Q: The target is cold-shock protein CspA: MTTGTVKWFNVQKGFGFIQPDDGGKDVFVHISAVERSGMQTLNEGQKISYEMETDRRSGKQSAGNLRAA

The starting design is an 89-residue minibinder: GREEELERELNRLLDELEPLAQEFHRLNKQGTKEGQRKALVVAKKIQRVVAAMDRIIRRMKEIPSAEVLAIIDYAKDKVPKFLKKIANQ

Predicted starting complex, target first:
Amino acid sequence: MTTGTVKWFNVQKGFGFIQPDDGGKDVFVHISAVERSGMQTLNEGQKISYEMETDRRSGKQSAGNLRAA
Amino acid sequence: GREEELERELNRLLDELEPLAQEFHRLNKQGTKEGQRKALVVAKKIQRVVAAMDRIIRRMKEIPSAEVLAIIDYAKDKVPKFLKKIANQ
Repeated sequence: MTTGTVKWFNVQKGFGFIQPDDGGKDVFVHISAVERSGMQTLNEGQKISYEMETDRRSGKQSAGNLRAA
Repeated sequence: GREEELERELNRLLDELEPLAQEFHRLNKQGTKEGQRKALVVAKKIQRVVAAMDRIIRRMKEIPSAEVLAIIDYAKDKVPKFLKKIANQ
């Protein structure tokens, strides 16, 4: 389980970033992961629980399995 | 191979673009004249990186990642609108 704070999210462009609570690089989040988690958007400052997902081809990591923290 | 090299170069450019996009967003939220001046510098850098990414994407056989597509779409929408707004001041 990993927790962080939504830094910003643009619902119209379909992405944003989460700042991890334990520090480290901001984590990209796509709106598809938000929707798969049962949410419609994320709000700046929102506390969120998430898991790291890895794109198999590119190796890039992003947030998924989002839950209210 | 060649496709793997293109993917690596695209990822390098994405790593450059991500902080620029976040800085541009932050500066535009400030709503100040100083933020606007700094955002202009960042916007010019974003355009250069996006142009380089576009050239790579045209050569690739694979569809770019969701992150690449999302951030490029953001940049291609927000940056020209910003530049037009400044030009009209």

Where do they meet?

A: On the target's strands, where aromatic W8, F15, F17, F28 and H30 lie alongside K60, with K13, D26, E44, R57 and S58 in loops. The binder uses helix 1, helix 3 and the loop before helix 3. Every structure and binding effect here is computed, and none is measured.

Q: The first trial makes binder substitutions E18→M in helix 1 and D77→E in helix 3. E18 forms a salt bridge with target K60, and D77 with target K13. What happens?

A: Predicted binding is weaker, so the starting design remains the baseline, the best so far. The variant has no reliable pose to explain why. Removing one charge or moving the other outward may disturb the pairing with those lysines.

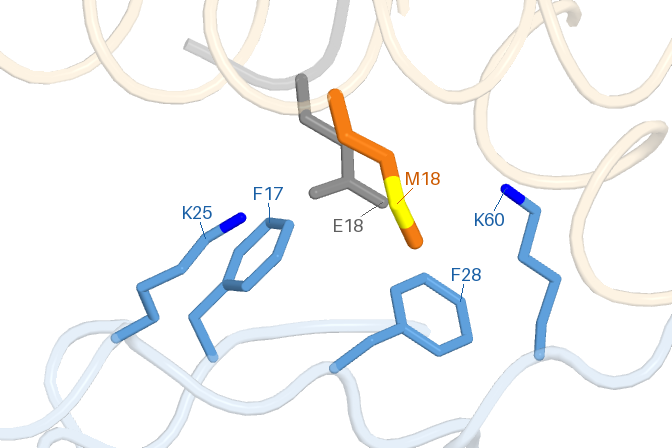
Binder E18→M near target F17, F28 and K60, with the old side chain gray, the new one orange and target residues blue. Throughout, dashed lines are the polar contacts of just the one model drawn; the text counts only contacts that most of the models share.

Q: What about E7→Q in helix 1 with E67→Q in helix 3? Binder E7 has a salt bridge to target R57, and E67 rests against target F28.

A: This is a large predicted gain, and both substitutions enter the baseline. Q7 now lies against target S58, while Q67 stays on target F28. Binder Q22 adds packing with target D26, though binder E18 loses its bridge to target K60 and binder I71 leaves target F28. A neutral amide may be easier to bury beside an aromatic ring than a carboxylate, but neither substitution can be credited alone.

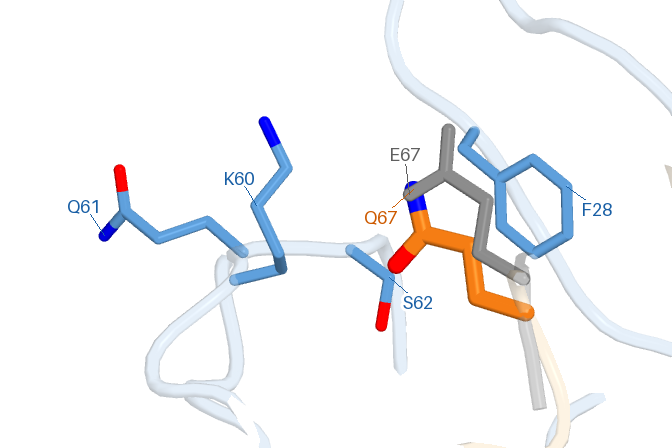
Binder E67→Q beside target F28, K60, Q61 and S62.

Q: Binder H25 in helix 1 touches target W8, and binder Y74 in helix 3 lies against target W8, K13 and F15. How do H25→Y and Y74→L fare?

A: The variant is predicted to bind far more weakly, and its placement is uncertain. Leucine may fail to replace the tyrosine's broad ring, or the larger residue at 25 may crowd the target's tryptophan.

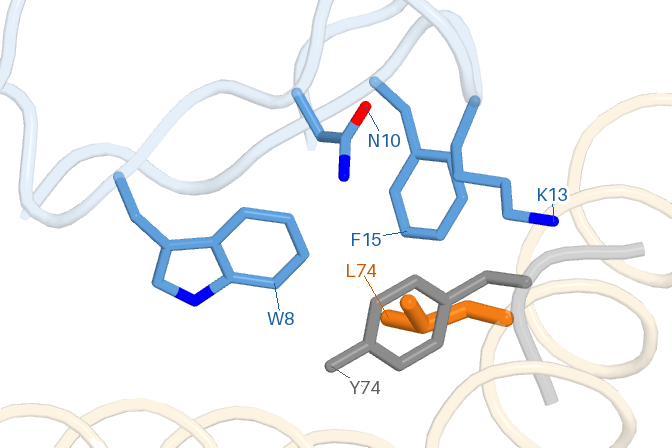
Binder Y74→L among target W8, N10, K13 and F15.

Q: Next come Q67→H and A70→G in helix 3. Binder Q67 contacts target F28, and A70 sits on target F15.

A: Together they bring a large predicted loss. H67 still meets target F28, as binder I71 now does, but G70 only grazes target F15. Glycine removes a methyl group and tends to destabilize helices, a plausible cause, although the histidine may contribute.

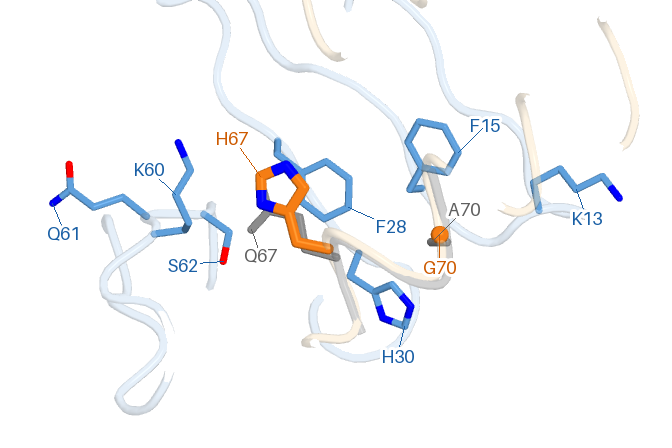
Binder Q67→H and A70→G with target F15, F28, H30 and K60.

Q: Suppose A70→Y is paired with Y74→L. Both old residues touch target F15, and Y74 also reaches target W8 and K13.

A: Predicted binding is much weaker, with no dependable model of the complex. Tyrosine may be too large for the alanine's space. Y74→L has now appeared in two losing pairs, though never alone.

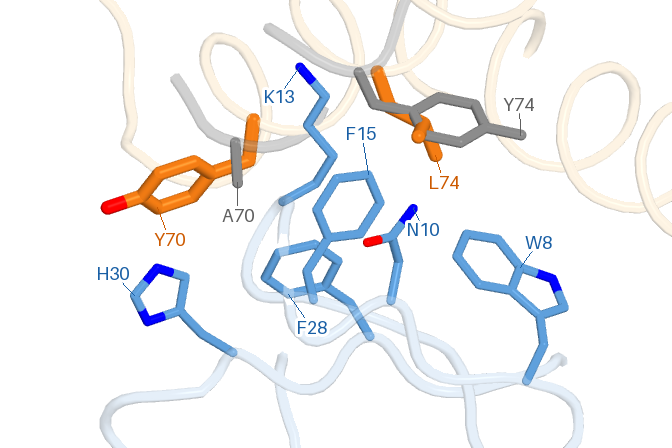
Binder A70→Y and Y74→L near target W8, K13, F15 and H30.

Q: In the baseline, binder E18 lies against target F17. What does E18→W do by itself?

A: It is predicted to be very harmful, and the binder can no longer be placed with confidence. A nearby phenylalanine does not guarantee room for another ring. The indole may be too bulky, or the glutamate's charge may matter near target K60.

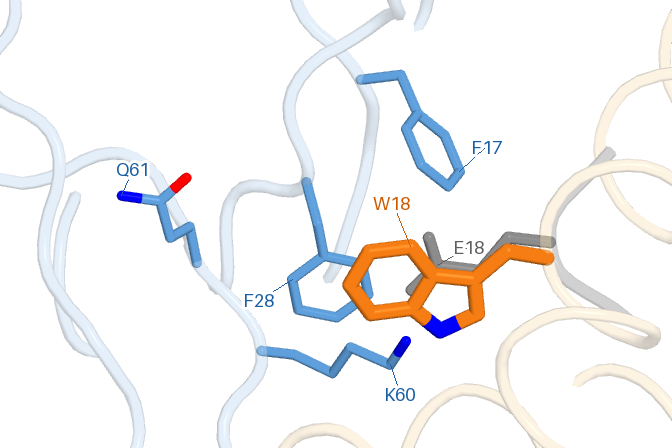
Binder E18→W beside target F17, F28, K60 and Q61.

Q: And Q7→Y, where the binder's glutamine touches target S58?

A: That design is predicted to bind much more weakly. Y7 hydrogen-bonds to target R57 and leans against it, and binder I71 regains target F28, while binder Q22 loses its packing with target D26. These contacts do not readily explain so large a drop.

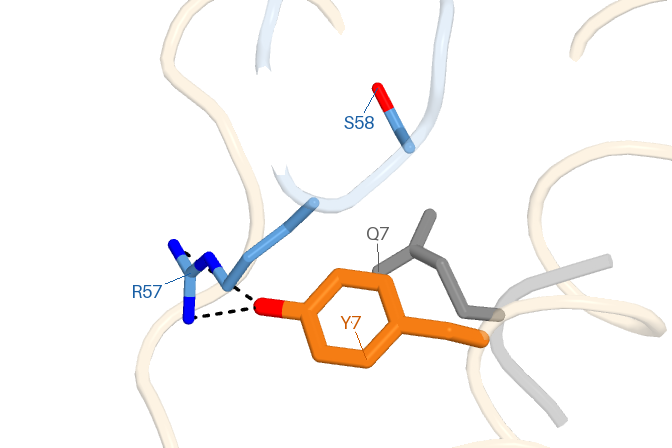
Binder Q7→Y with target R57 and S58.

Q: Another trial combines E18→D with I71→F. Binder E18 contacts target F17, and I71, in helix 3, contacts target F15. What is the result?

A: A large predicted loss, without a trustworthy pose. Aspartate keeps the charge but has less reach, while phenylalanine adds bulk against the aromatic surface. Either could spoil the fit.

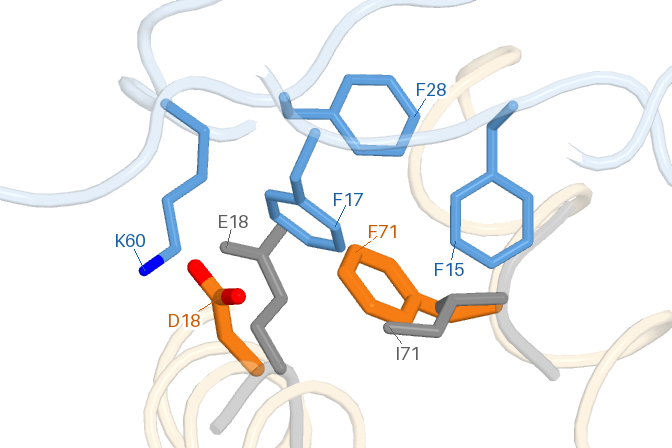
Binder E18→D and I71→F near target F15, F17, F28 and K60.

Q: How about D15→E with Y74→Q? Binder D15 in helix 1 forms a salt bridge with target K60, and Y74 covers target W8, K13 and F15.

A: Predicted binding is far weaker, and no clear arrangement emerges. Every pair that removes Y74 has fared badly, which suggests its ring matters, but the longer acid at 15 could also be costly.

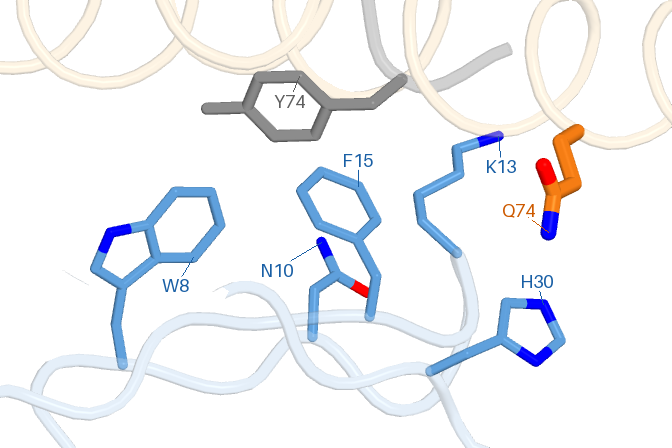
Binder Y74→Q, laid onto the earlier design's pose, with target W8, K13 and F15.

Q: Binder E62 in the loop makes a salt bridge with target R57, and binder D73 in helix 3 touches and pairs with target K13. What follows from E62→L and D73→K?

A: The pair is predicted to be harmless but no real help, so the baseline stands. L62 rests against target R57, and K73 has no lasting target contact. These salt bridges seem dispensable, perhaps because water competes for such charges, or because the leucine's packing compensates.

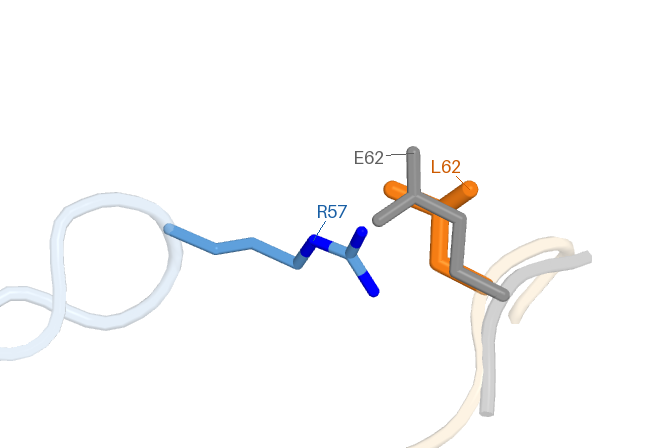
Binder E62→L next to target R57.

Q: Now Q22→N and Q67→R. Binder Q22 in helix 1 hydrogen-bonds to target W8 and D26, and packs against both and target F17. Binder Q67 lies on target F28.

A: This variant is predicted to bind more tightly and becomes the baseline. N22 keeps the hydrogen bonds and the contact with target F17, shedding the other packing. R67 stretches along target F28 and K60 and hydrogen-bonds to the backbone of target Q61. Binder E18 recovers its bridge to target K60, while binder Q7 leaves target S58. The arginine's new contacts may outweigh having its positive charge near a lysine, though its share cannot be separated from the asparagine's.

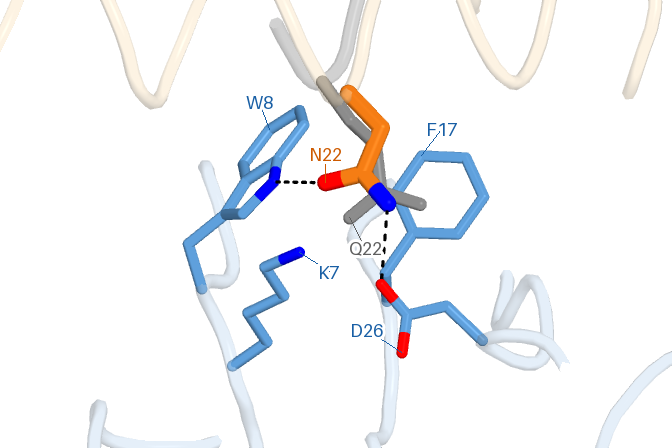
Binder Q22→N among target K7, W8, F17 and D26.

Q: In this baseline, binder A70 only brushes target K13, F15 and H30. What does A70→K do?

A: On its own it causes a large predicted loss, leaving the pose unresolved. Light contact need not mean spare room. A long lysine probably fits poorly where the helix passes close to the target, and it may repel target K13.

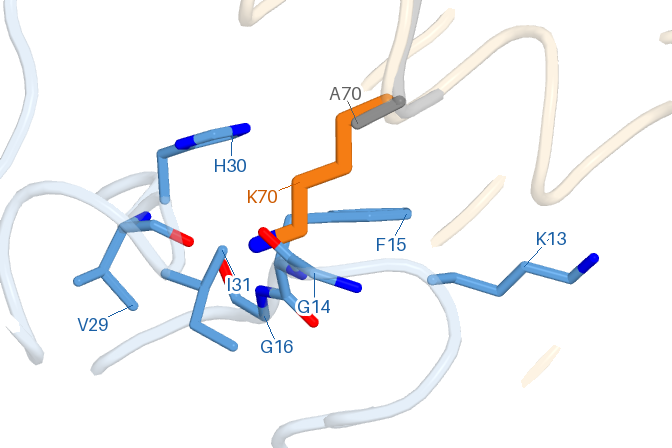
Binder A70→K, overlaid on the earlier design's pose, near target K13, F15 and H30.

Q: Binder S65, in the loop, makes no consistent contact with the target. What comes of S65→T?

A: Predicted binding is stronger, and T65 is carried forward. It makes only glancing contact with target D55, R57 and S58. Binder Q7 returns to target S58, and the bridge from binder E18 to target K60 drops out again. The contacts offer little explanation, but the branched threonine might steady the loop.

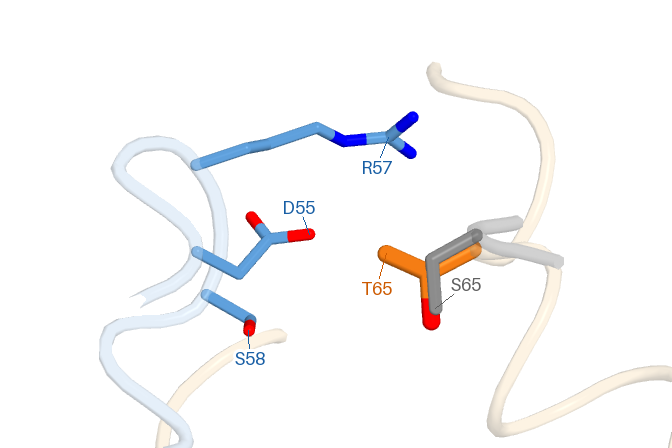
Binder S65→T with target D55, R57 and S58.

Q: And A21→S in helix 1, where the alanine just skims target W8?

A: Predicted binding is about the same, and the baseline keeps alanine. Serine skims the tryptophan too, so the added hydroxyl seems to have little to gain or disturb.

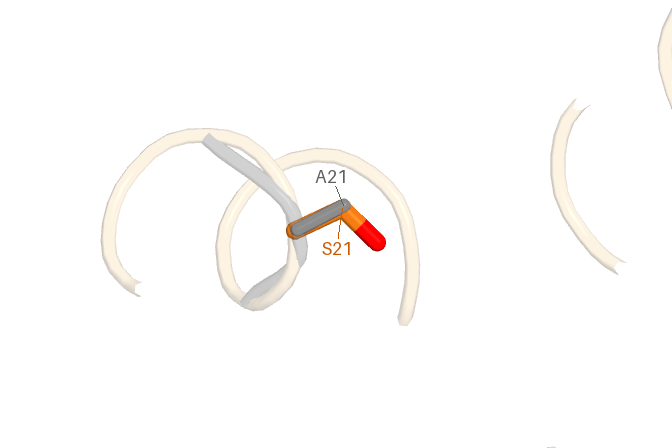
Binder A21→S, with no target residue close enough to be drawn.

Q: Take I63→P with A70→V. The backbone of binder I63, in the loop, hydrogen-bonds to target R57, and A70 now rests on target F15.

A: The combination is predicted to be harmful. P63 keeps the backbone bond, V70 touches target F15, F28 and H30, and binder N22 reaches target K7. However, binder E62 loses its bridge to target R57, and binder D73 its packing against target K13. Valine may push the helix outward despite touching more, or proline may strain the loop.

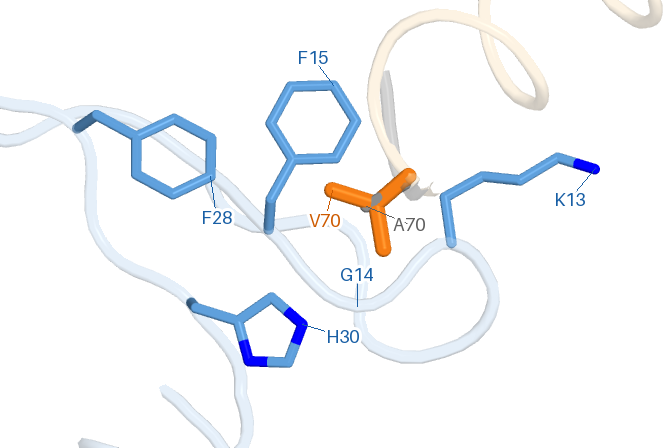
Binder A70→V beside target K13, F15, F28 and H30.

Q: What of E62→D with A70→Y? Binder E62 pairs with target R57, and A70 contacts target F15.

A: The design is predicted to bind far more weakly and finds no convincing position. Since 62 tolerated leucine in an earlier pair, while every replacement of A70 has accompanied a loss, the bulky tyrosine is the likelier cause.

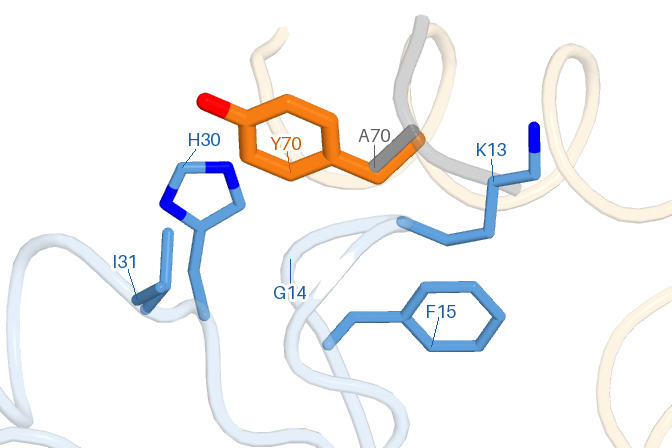
Binder A70→Y, placed on the earlier design's pose, with target K13, F15 and H30.

Q: How do D15→E and D77→S turn out? Binder D15 has its salt bridge to target K60, while D77 both touches and pairs with target K13.

A: They produce a large predicted loss. E15 touches target K60 without the bridge, and S77 makes just a hydrogen bond to target K13. Binder Q7 and N11 lose packing with target S58 and K60 respectively, while binder I71 gains target F28. Both aspartates may supply well-placed charges, but this trial cannot say which matters more.

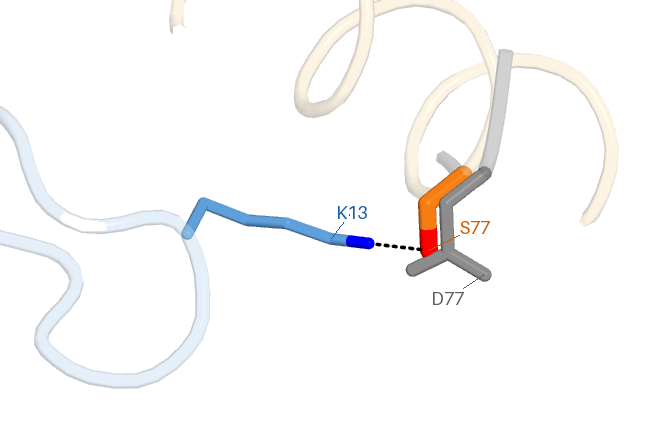
Binder D77→S next to target K13.

Q: Consider R67→Y with D73→S. Binder R67 lies along target F28 and K60 and bonds to the backbone of target Q61, and D73 packs and pairs with target K13.

A: Predicted binding is much weaker. Y67 keeps the packing but lacks the backbone bond, and S73 holds target K13 by only a hydrogen bond. New contacts from binder E18, N22 and I71 to target K60, K7 and F28, respectively, do not compensate. Because D73 was replaced earlier in a neutral pair, losing the arginine is the more probable reason.

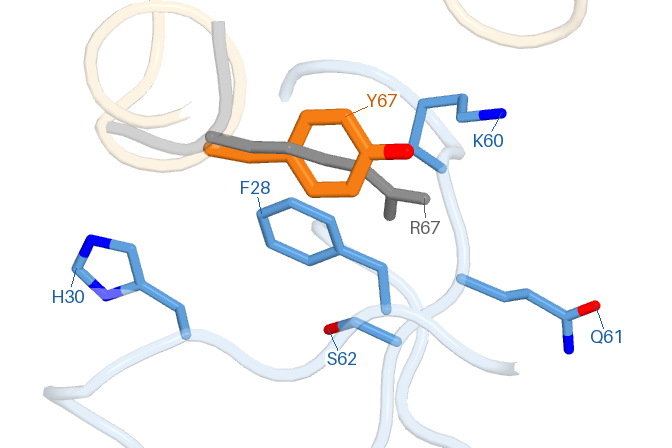
Binder R67→Y among target F28, H30, K60, Q61 and S62.

Q: Which design comes out best overall?

A: The one carrying E7→Q, Q22→N, S65→T and E67→R, which has a confidently modelled interface and is predicted to bind far more tightly than the start: GREEELQRELNRLLDELEPLANEFHRLNKQGTKEGQRKALVVAKKIQRVVAAMDRIIRRMKEIPTARVLAIIDYAKDKVPKFLKKIANQ

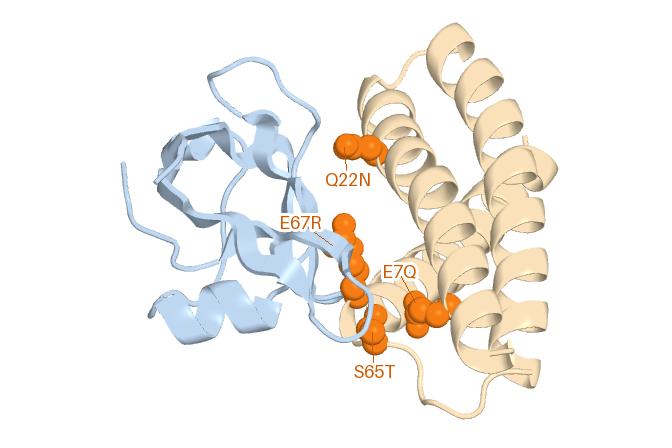
The whole final complex, with the target pale blue, the binder pale orange and side chains that differ from the start as orange spheres.

Q: So what does this target want from a binder?

A: The predictions favor a close fit over its aromatic surface, with polar contacts around it. On binder helix 3, that means a small alanine at 70 and isoleucine at 71 against target F15, and tyrosine at 74 across target W8, K13 and F15. At 67 they favor arginine, which covers target F28 and reaches the backbone of target Q61.

On binder helix 1, they favor glutamine at 7 by target S58, glutamate at 18 on target F17, and asparagine at 22 bonding to target W8 and D26. Aspartates at binder 15 and 77 pair with target K60 and K13, and threonine suits loop position 65. Binder positions 21, 62 and 73 look more tolerant. Binder N11, L14, K29 and A66 also make contacts but are never varied, and many of the other preferences rest on paired substitutions.

The predictions disfavor glycine or larger residues at binder 70, replacing Y74, and putting big aromatic side chains at 7 or 18. Extra contacts alone are a poor guide, since several variants add them and are still predicted to bind more weakly.